# Reshaping a nanobody's interface with a bacterial UPF0235 protein

The target is the bacterial UPF0235 protein SAMN05660330_00324, and the binder is a 126-residue nanobody. All structures and effects on binding described here come from computational prediction, not from laboratory measurement.

Target sequence: MPYLQSCKNGGVILELHVQPKASRTQISGLYGERLKVAVGSPPVDGKANKEIVSFFAKLLGVSKKNVEVVSGHKSRQKVVAVAGVAETAVRAQVKESMSCAG

Starting design: QVQLQESGGGLVQAGGSLRLSCAASGSNIRIIYMGWYRQAPGKEREFVAGILERGGAGYADSVKGRFTISRDNAKNTVYLQMNSLKPEDTAVYYCAVDAPPAGDDPVPVSDFYDYWGQGTQVTVSS

Here is the predicted structure of the unmutated complex.
Amino acid sequence: MPYLQSCKNGGVILELHVQPKASRTQISGLYGERLKVAVGSPPVDGKANKEIVSFFAKLLGVSKKNVEVVSGHKSRQKVVAVAGVAETAVRAQVKESMSCAG
Amino acid sequence: QVQLQESGGGLVQAGGSLRLSCAASGSNIRIIYMGWYRQAPGKEREFVAGILERGGAGYADSVKGRFTISRDNAKNTVYLQMNSLKPEDTAVYYCAVDAPPAGDDPVPVSDFYDYWGQGTQVTVSS
Repeated sequence: MPYLQSCKNGGVILELHVQPKASRTQISGLYGERLKVAVGSPPVDGKANKEIVSFFAKLLGVSKKNVEVVSGHKSRQKVVAVAGVAETAVRAQVKESMSCAG
Repeated sequence: QVQLQESGGGLVQAGGSLRLSCAASGSNIRIIYMGWYRQAPGKEREFVAGILERGGAGYADSVKGRFTISRDNAKNTVYLQMNSLKPEDTAVYYCAVDAPPAGDDPVPVSDFYDYWGQGTQVTVSS
């Protein structure tokens, strides 16, 4: 999972490719080495960033403040940081979400 | 470049408290993750606590409920409040930060900068 790494200092990082115009926010597969995430709002919109934060907070069972878009705020390519969840737990939840996509 | 200046270590009796501080200074770098790590003699360095820009925090199981991490973004300073200290908490405590390159480019984590403090000794006597 090249899109999912720990920082050298222990934070968990997700590297995303964001696609707009979805009926719901969801993990929708891979785009190169990035995790493909569908959102309702355009990627350049602050609402898309809020959708991504809310989606991953719910998926990972953490507070919204434990999930941050740290770069790519107006880009289809975004980097998201997560605190308070082990990398292995993040891997398991992402993997499960992709196998349920249908 | 980021410079880290740690303070607040020392000798304390079991059950006591200490507050560690780490101030980050340097040019125009956004620090997204600040954390504390510790290394006891003869052991590997281990994660203690970390905190994101907006205050989302995570803790090692061994310190949950006893330690609280916080940060003051205006001062680029991270704090570790350590309560109910045990002899097993004896270690050198290191501050660490992660920072992406300047700007908003979504670079991979391999391009992030990591910075470490010199460490401060915490000794908990029984």

Numbering runs sequentially along each chain, without an antibody scheme. Residues belong to the binder unless labelled as the target's.

In the starting design, CDR3 reaches across a wide surface. D104, D105 and P106 lie around target S71–K78, while V109 and F112 rest on target I13. Y33 in CDR1 and framework Y37 meet the target loop around N9, and CDR2 runs beside target K65–E68. Each trial alters the best design so far, called the parent sequence, and is compared with it.

## Trial 1: Y33D, D98S and D104G

Y33 lies on target N9–G11, D98 hydrogen-bonds to target N9, and D104 bonds to target G72 and H73. With Y33D, D98S and D104G, the binder's predicted hold on the target loosens.

D33 bonds to target N9, but S98 only grazes the target and G104 has no lasting contact. Shrinking these side chains probably gives up too much interface.

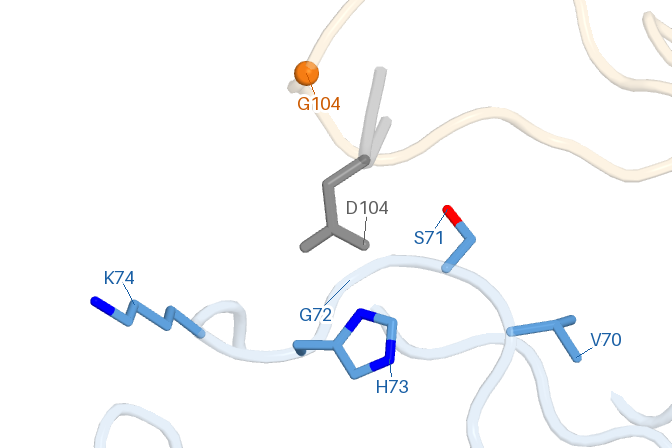
D104G beside target G72 and H73, with the old residue in gray, the new in orange and target residues in blue. Only one of the repeated predictions is pictured each time, with dashes for its possible hydrogen bonds; the text follows the consensus of the predictions, so the two can differ.

## Trial 2: P106Y and V109L

P106 rests on target G72, Q77 and K78, its backbone bonded to target R34. V109 sits against target Q5 and I13. With P106Y and V109L in place, the binder is predicted to outperform the parent sequence, and both substitutions carry forward.

Y106 keeps the packing and bonds to target R34 through its side chain, while L109 extends its packing to target E15. The larger residues may cover these strands more fully, though their contributions cannot be separated.

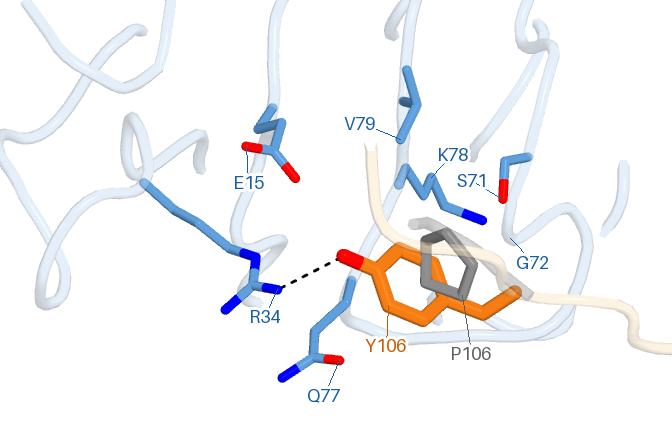
P106Y among target R34, G72, Q77 and K78.

## Trial 3: P100S and V107E

In CDR3, P100 has no lasting target contact, and the V107 backbone bonds to target S71. Against the parent sequence, the P100S/V107E variant loses heavily on predicted affinity.

No reliable bound arrangement emerges. Proline and branched valine both restrict the backbone, so replacing them may unsettle the loop.

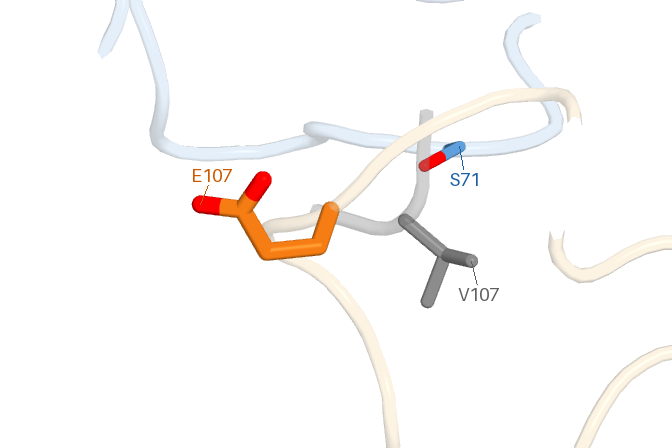
V107E next to target S71.

## Trial 4: D98L, D105E and Y106T

D98 now forms a salt bridge with target K8, D105 bonds to the backbone of target G72–K74, and Y106 bonds to target R34. The modelled effect of D98L, D105E and Y106T is a large impairment.

L98 touches target C7, E105 has only a backbone bond to target S71, and T106 trades target R34 for S75. Glutamate preserves the charge, but may be too long to fit the loop as aspartate does.

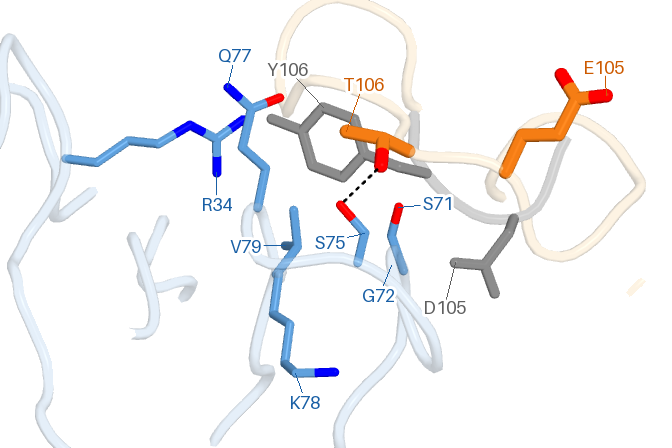
Y106T and D105E near target R34, S71, S75 and Q77.

## Trial 5: A96P, D98S and L109K

A96 and D98 contact target K8, and L109 covers target Q5, I13 and E15. With A96P, D98S and L109K, the computed hold on the target weakens.

P96 and S98 both leave target K8, and K109 packs against target I13 alone. Either loss could matter, as could strain from proline at the base of CDR3.

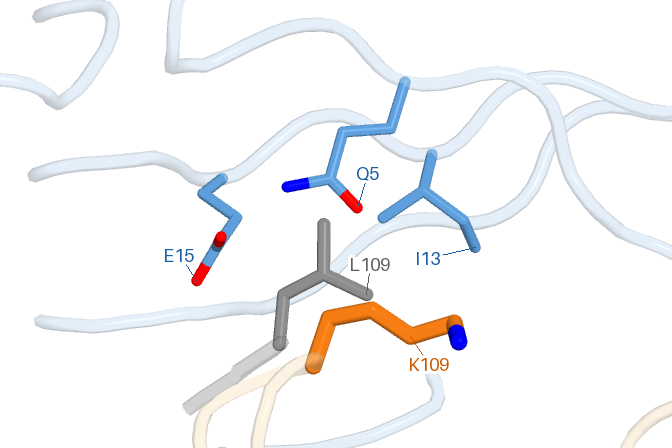
L109K facing target Q5, I13 and E15.

## Trial 6: G56D, D105Q and V107N

G56 in CDR2 skims target K65, N66 and A83, while D105 and V107 bond along target S71–K74. With G56D, D105Q and V107N in place, the binder is expected to fall far below the parent sequence.

Its position is too uncertain to assign contacts. Disruption of the CDR3 hydrogen bonds is one plausible cause.

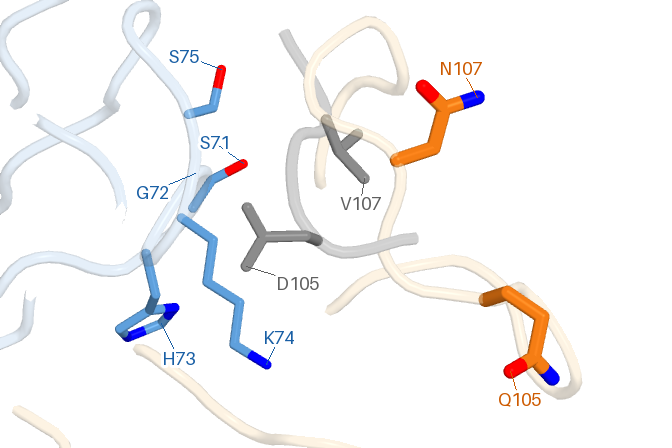
D105Q and V107N by target S71–S75, with the variant overlaid on the parent's pose.

## Trial 7: I32W, G58Q and D105T

I32 rests on target V70, G58 grazes target A83 and G84, and D105 holds target G72–K74. Against the parent sequence, the I32W/G58Q/D105T variant loses by a wide margin on computed affinity.

W32 additionally reaches target A81 and Q58 bonds to target G84, but T105 scarcely meets its loop. The new contacts apparently cannot offset the lost aspartate bonds and reduced Y33 packing.

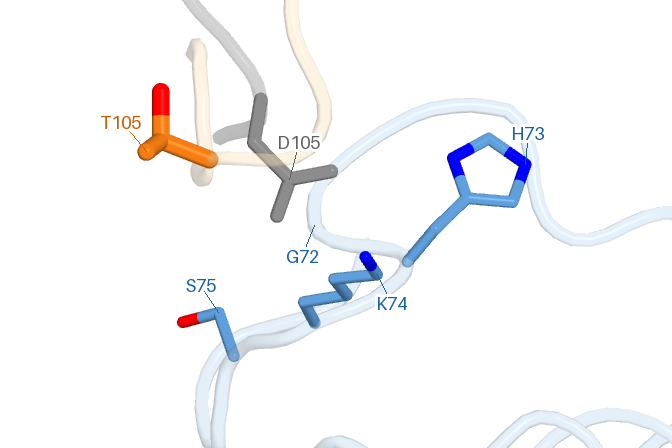
D105T beside target G72–S75.

## Trial 8: L52R, D105K and L109V

L52 in CDR2 nestles against target N9, N66–E68 and A83. D105 engages target G72–K74, and L109 the target strands around I13. For L52R, D105K and L109V, the prediction is a severe impairment.

No dependable complex forms in the model. Arginine may crowd the leucine's site, and K105 would bring positive charge toward target K74.

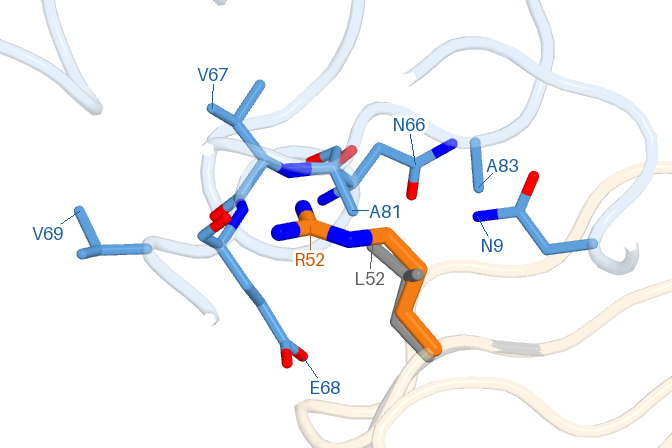
L52R near target N66, E68 and A83, with the variant overlaid on the parent's pose.

## Trial 9: I32L, R54N and Y106F

I32 touches target V70, R54 lies against target E68, and Y106 bonds to target R34. With I32L, R54N and Y106F, the predicted hold loosens sharply.

L32 and N54 retain their partners. F106 packs broadly but lacks the hydroxyl needed for the bond to target R34. This suggests that a ring alone does not replace tyrosine, although the other substitutions may contribute.

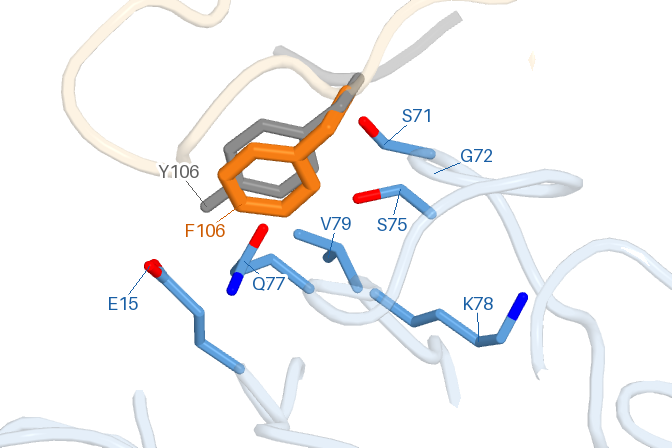
Y106F among target E15, G72 and Q77–V79.

## Trial 10: D105Y, Y106D and F112H

D105 and Y106 both touch target G72, and F112 covers target V70, S71 and V79. With D105Y, Y106D and F112H in place, the binder is predicted to underperform the parent sequence badly.

It cannot be placed with confidence. Swapping aspartate and tyrosine probably mismatches both sites, and polar histidine may suit the target valines less well.

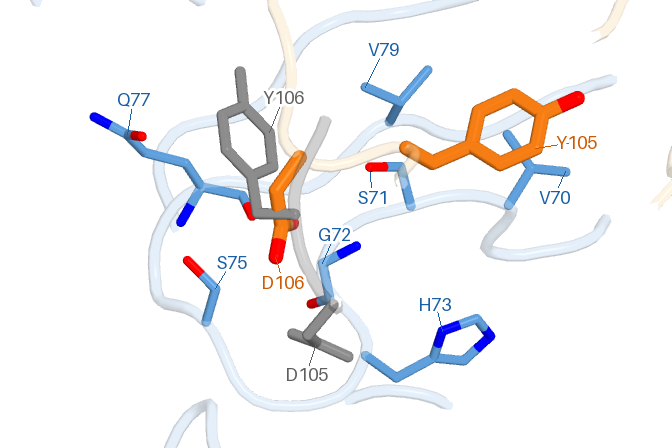
D105Y and Y106D near target G72, H73 and Q77, with the variant overlaid on the parent's pose.

## Trial 11: R54S and F112M

R54 contacts target E68, and F112 lies over target V70, S71 and V79. Against the parent sequence, the R54S/F112M variant loses substantially on modelled affinity.

S54 adds hydrogen bonds to target K65 and E68, whereas M112 only brushes the surface. Lost aromatic packing seems the likelier cause.

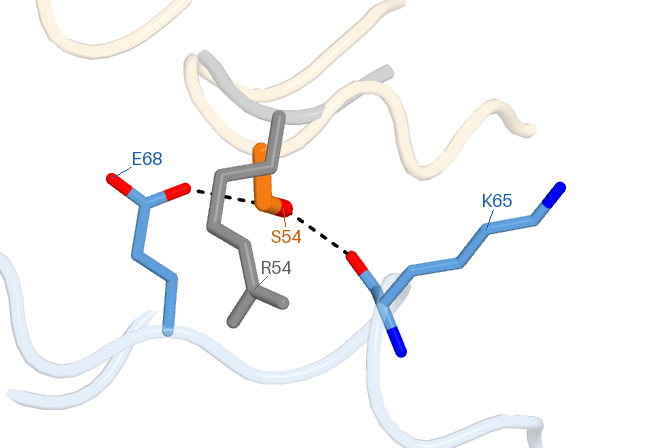
R54S with target K65 and E68.

## Trial 12: G58Y and Y106P

G58 sits lightly by target A83 and G84, while Y106 spans target R34, G72, Q77 and K78. G58Y with Y106P amounts to a large predicted impairment.

The bound geometry is unresolved. Restoring proline removes the tyrosine side chain's contacts, but the starting design bound with proline in the model, so bulk at 58 may add to the damage.

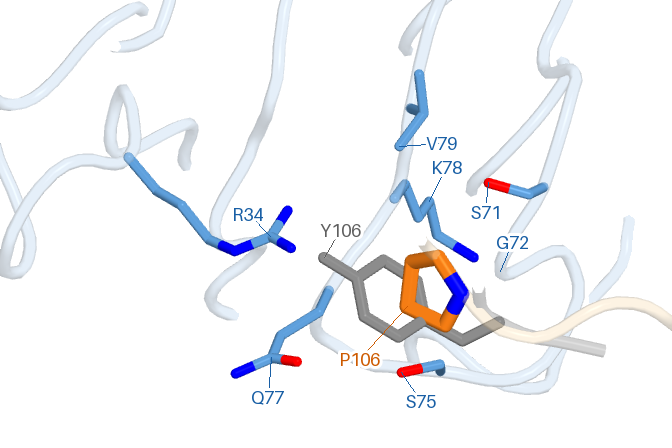
Y106P among target R34, G72, Q77 and K78.

## Trial 13: R30Q and L109G

R30 in CDR1 grazes target V70 and H73, and L109 covers target Q5, I13 and E15. With R30Q and L109G, the computed hold slackens greatly.

No trustworthy placement results. Glycine leaves nothing to pack against those strands and makes CDR3 more flexible, either of which could explain the loss.

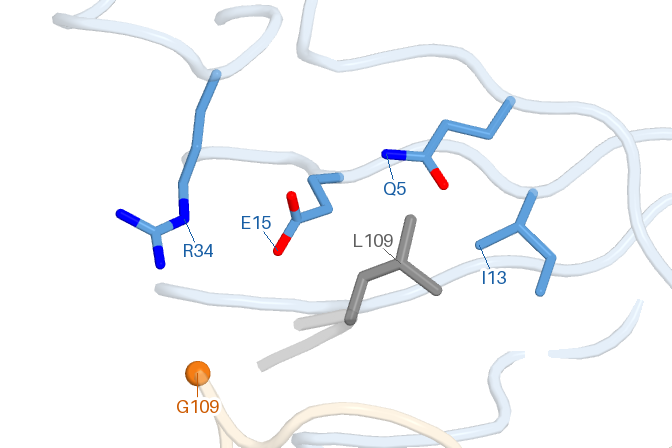
L109G by target Q5, I13 and E15, with the variant overlaid on the parent's pose.

## Trial 14: G35Y and L109K

G35 just reaches target K8, and L109 rests on target Q5, I13 and E15. With G35Y and L109K in place, the binder roughly matches the parent sequence in predicted binding, and neither substitution is kept.

Y35 packs against target N9 and G10, and K109 against target I13 and E15. Lysine's long carbon chain may partly stand in for leucine, or Y35 may compensate for it.

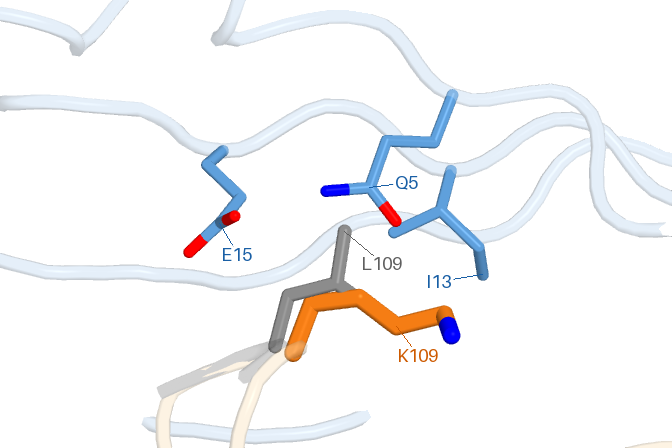
L109K against target Q5, I13 and E15.

## Trial 15: Y106L and L109V

Y106 bonds to target R34, and L109 lies on the target strands around I13. Against the parent sequence, the Y106L/L109V variant loses heavily on expected affinity.

V109 keeps the same partners, but L106 makes only glancing contact, and neighbouring D105 loses part of its grip. Position 106 is therefore the stronger suspect.

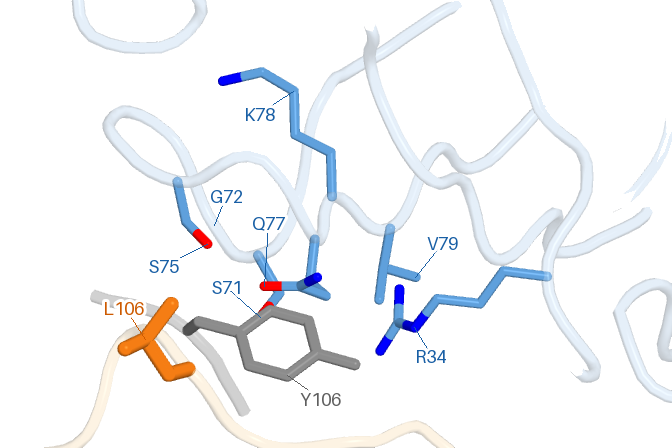
Y106L near target R34, G72, S75 and Q77.

## Trial 16: G58Y and P100F

G58 skims target A83 and G84, and P100 has no regular partner. The computed result of G58Y and P100F is a major impairment.

Y58 meets target G84 and F100 brushes target V70, while Y33 loses target C7, I13 and A81. The added rings may displace existing packing, or CDR3 may need its proline.

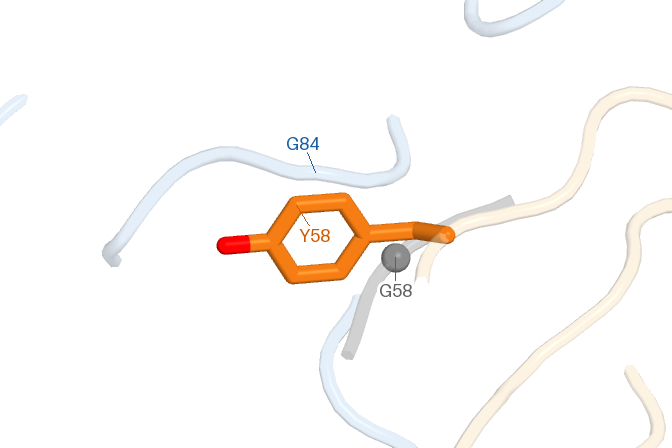
G58Y beside target G84.

## Trial 17: Y33W, R54S and D98L

Y33 touches target C7, N9, I13 and A81, R54 lies on target E68, and D98 pairs with target K8. With Y33W, R54S and D98L, the predicted hold tightens, and all three join the parent sequence.

W33 spans target C7, G10, G11 and A83. S54 bonds to target E68 and the backbone of target K65, and R30 gains a salt bridge to target E68. L98 makes little contact. The broad tryptophan ring may suit the glycine-rich surface, and serine may leave room for R30, but no substitution is isolated here.

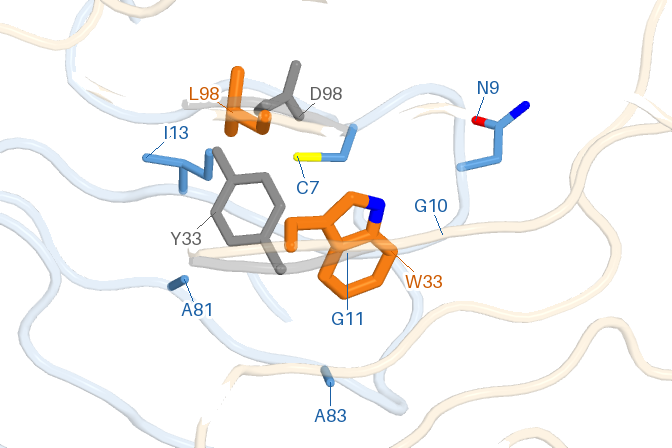
Y33W and D98L near target C7, G10, G11, I13 and A83.

## Trial 18: L52I and S54N

L52 rests on target N66, A81 and A83, and S54 bonds to target K65 and E68. With L52I and S54N in place, the binder is predicted to perform about as well as the parent sequence, which is retained.

I52 exchanges target A81 for V67. N54 loses the serine's side-chain bonds but keeps the backbone bond to target E68. These modest changes in shape appear to be tolerated together.

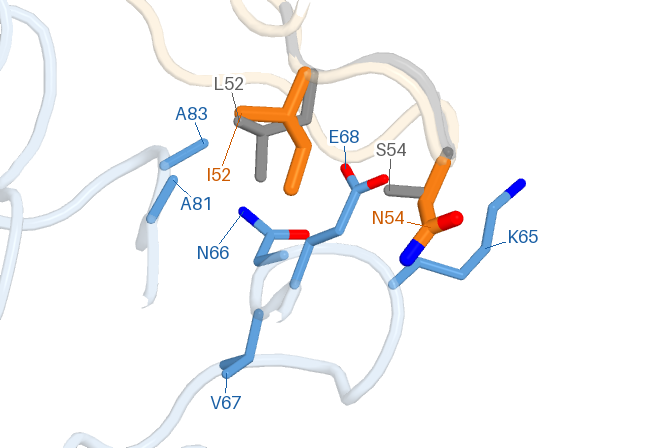
L52I and S54N along target K65–E68, A81 and A83.

## Trial 19: R30G and P108L

R30 forms a salt bridge with target E68, and P108 grazes target E15. Against the parent sequence, the R30G/P108L variant loses markedly on predicted affinity.

G30 has no lasting contact, L108 adds little, and W33 and D105 both shed packing. The missing charge pair and a less rigid CDR3 are both plausible causes.

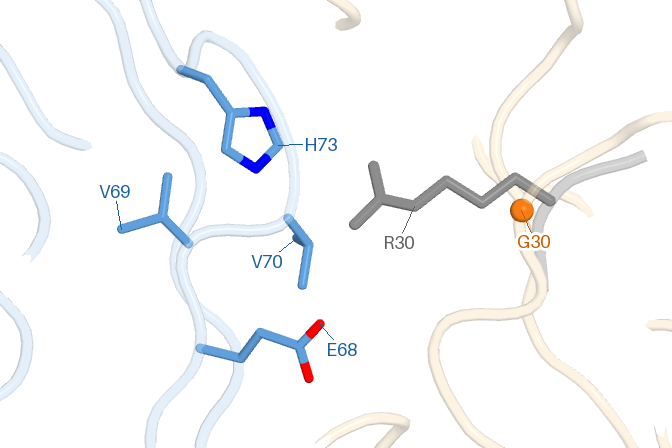
R30G near target E68, V70 and H73.

## The design with Y33W, R54S, D98L, P106Y and V109L

The best design combines the substitutions of trials 2 and 17. It is predicted to bind far better than the starting design, and its interface is modelled with confidence.

Final sequence: QVQLQESGGGLVQAGGSLRLSCAASGSNIRIIWMGWYRQAPGKEREFVAGILESGGAGYADSVKGRFTISRDNAKNTVYLQMNSLKPEDTAVYYCAVLAPPAGDDYVPLSDFYDYWGQGTQVTVSS

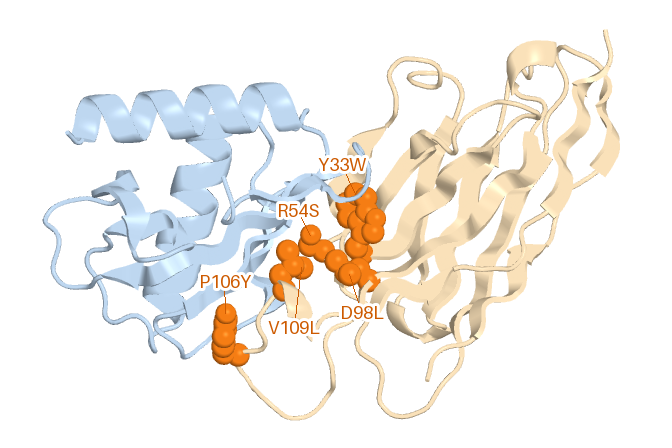
The final complex, with the target in pale blue, the binder in pale orange and side chains changed from the start as orange spheres.

## What this target wants from a binder

Because substitutions always came in groups, preferences at single positions are inferences.

In CDR3, the predictions favor a short aspartate at 105 to bond with the backbone of target G72–K74, and tyrosine at 106 to combine ring packing with a hydrogen bond to target R34. They favor leucine at 109 over target Q5, I13 and E15, although lysine is tolerated alongside G35Y, and phenylalanine at 112 against target V70.

In CDR1 and CDR2, they favor a large aromatic residue at 33 over target C7, G10 and G11, and arginine at 30 opposite target E68. Position 52 suits a branched hydrophobic residue, and position 54 a small polar one. The salt bridge from position 98 appears dispensable in this setting.

The predictions argue against replacing D105, Y106 or F112, even with similar residues. They also disfavor variants with bulk at 58, polar residues at 107, glycine at 30 or 109, or no proline at 100 or 108. New contacts elsewhere count for little when they come at the expense of the CDR3 fit.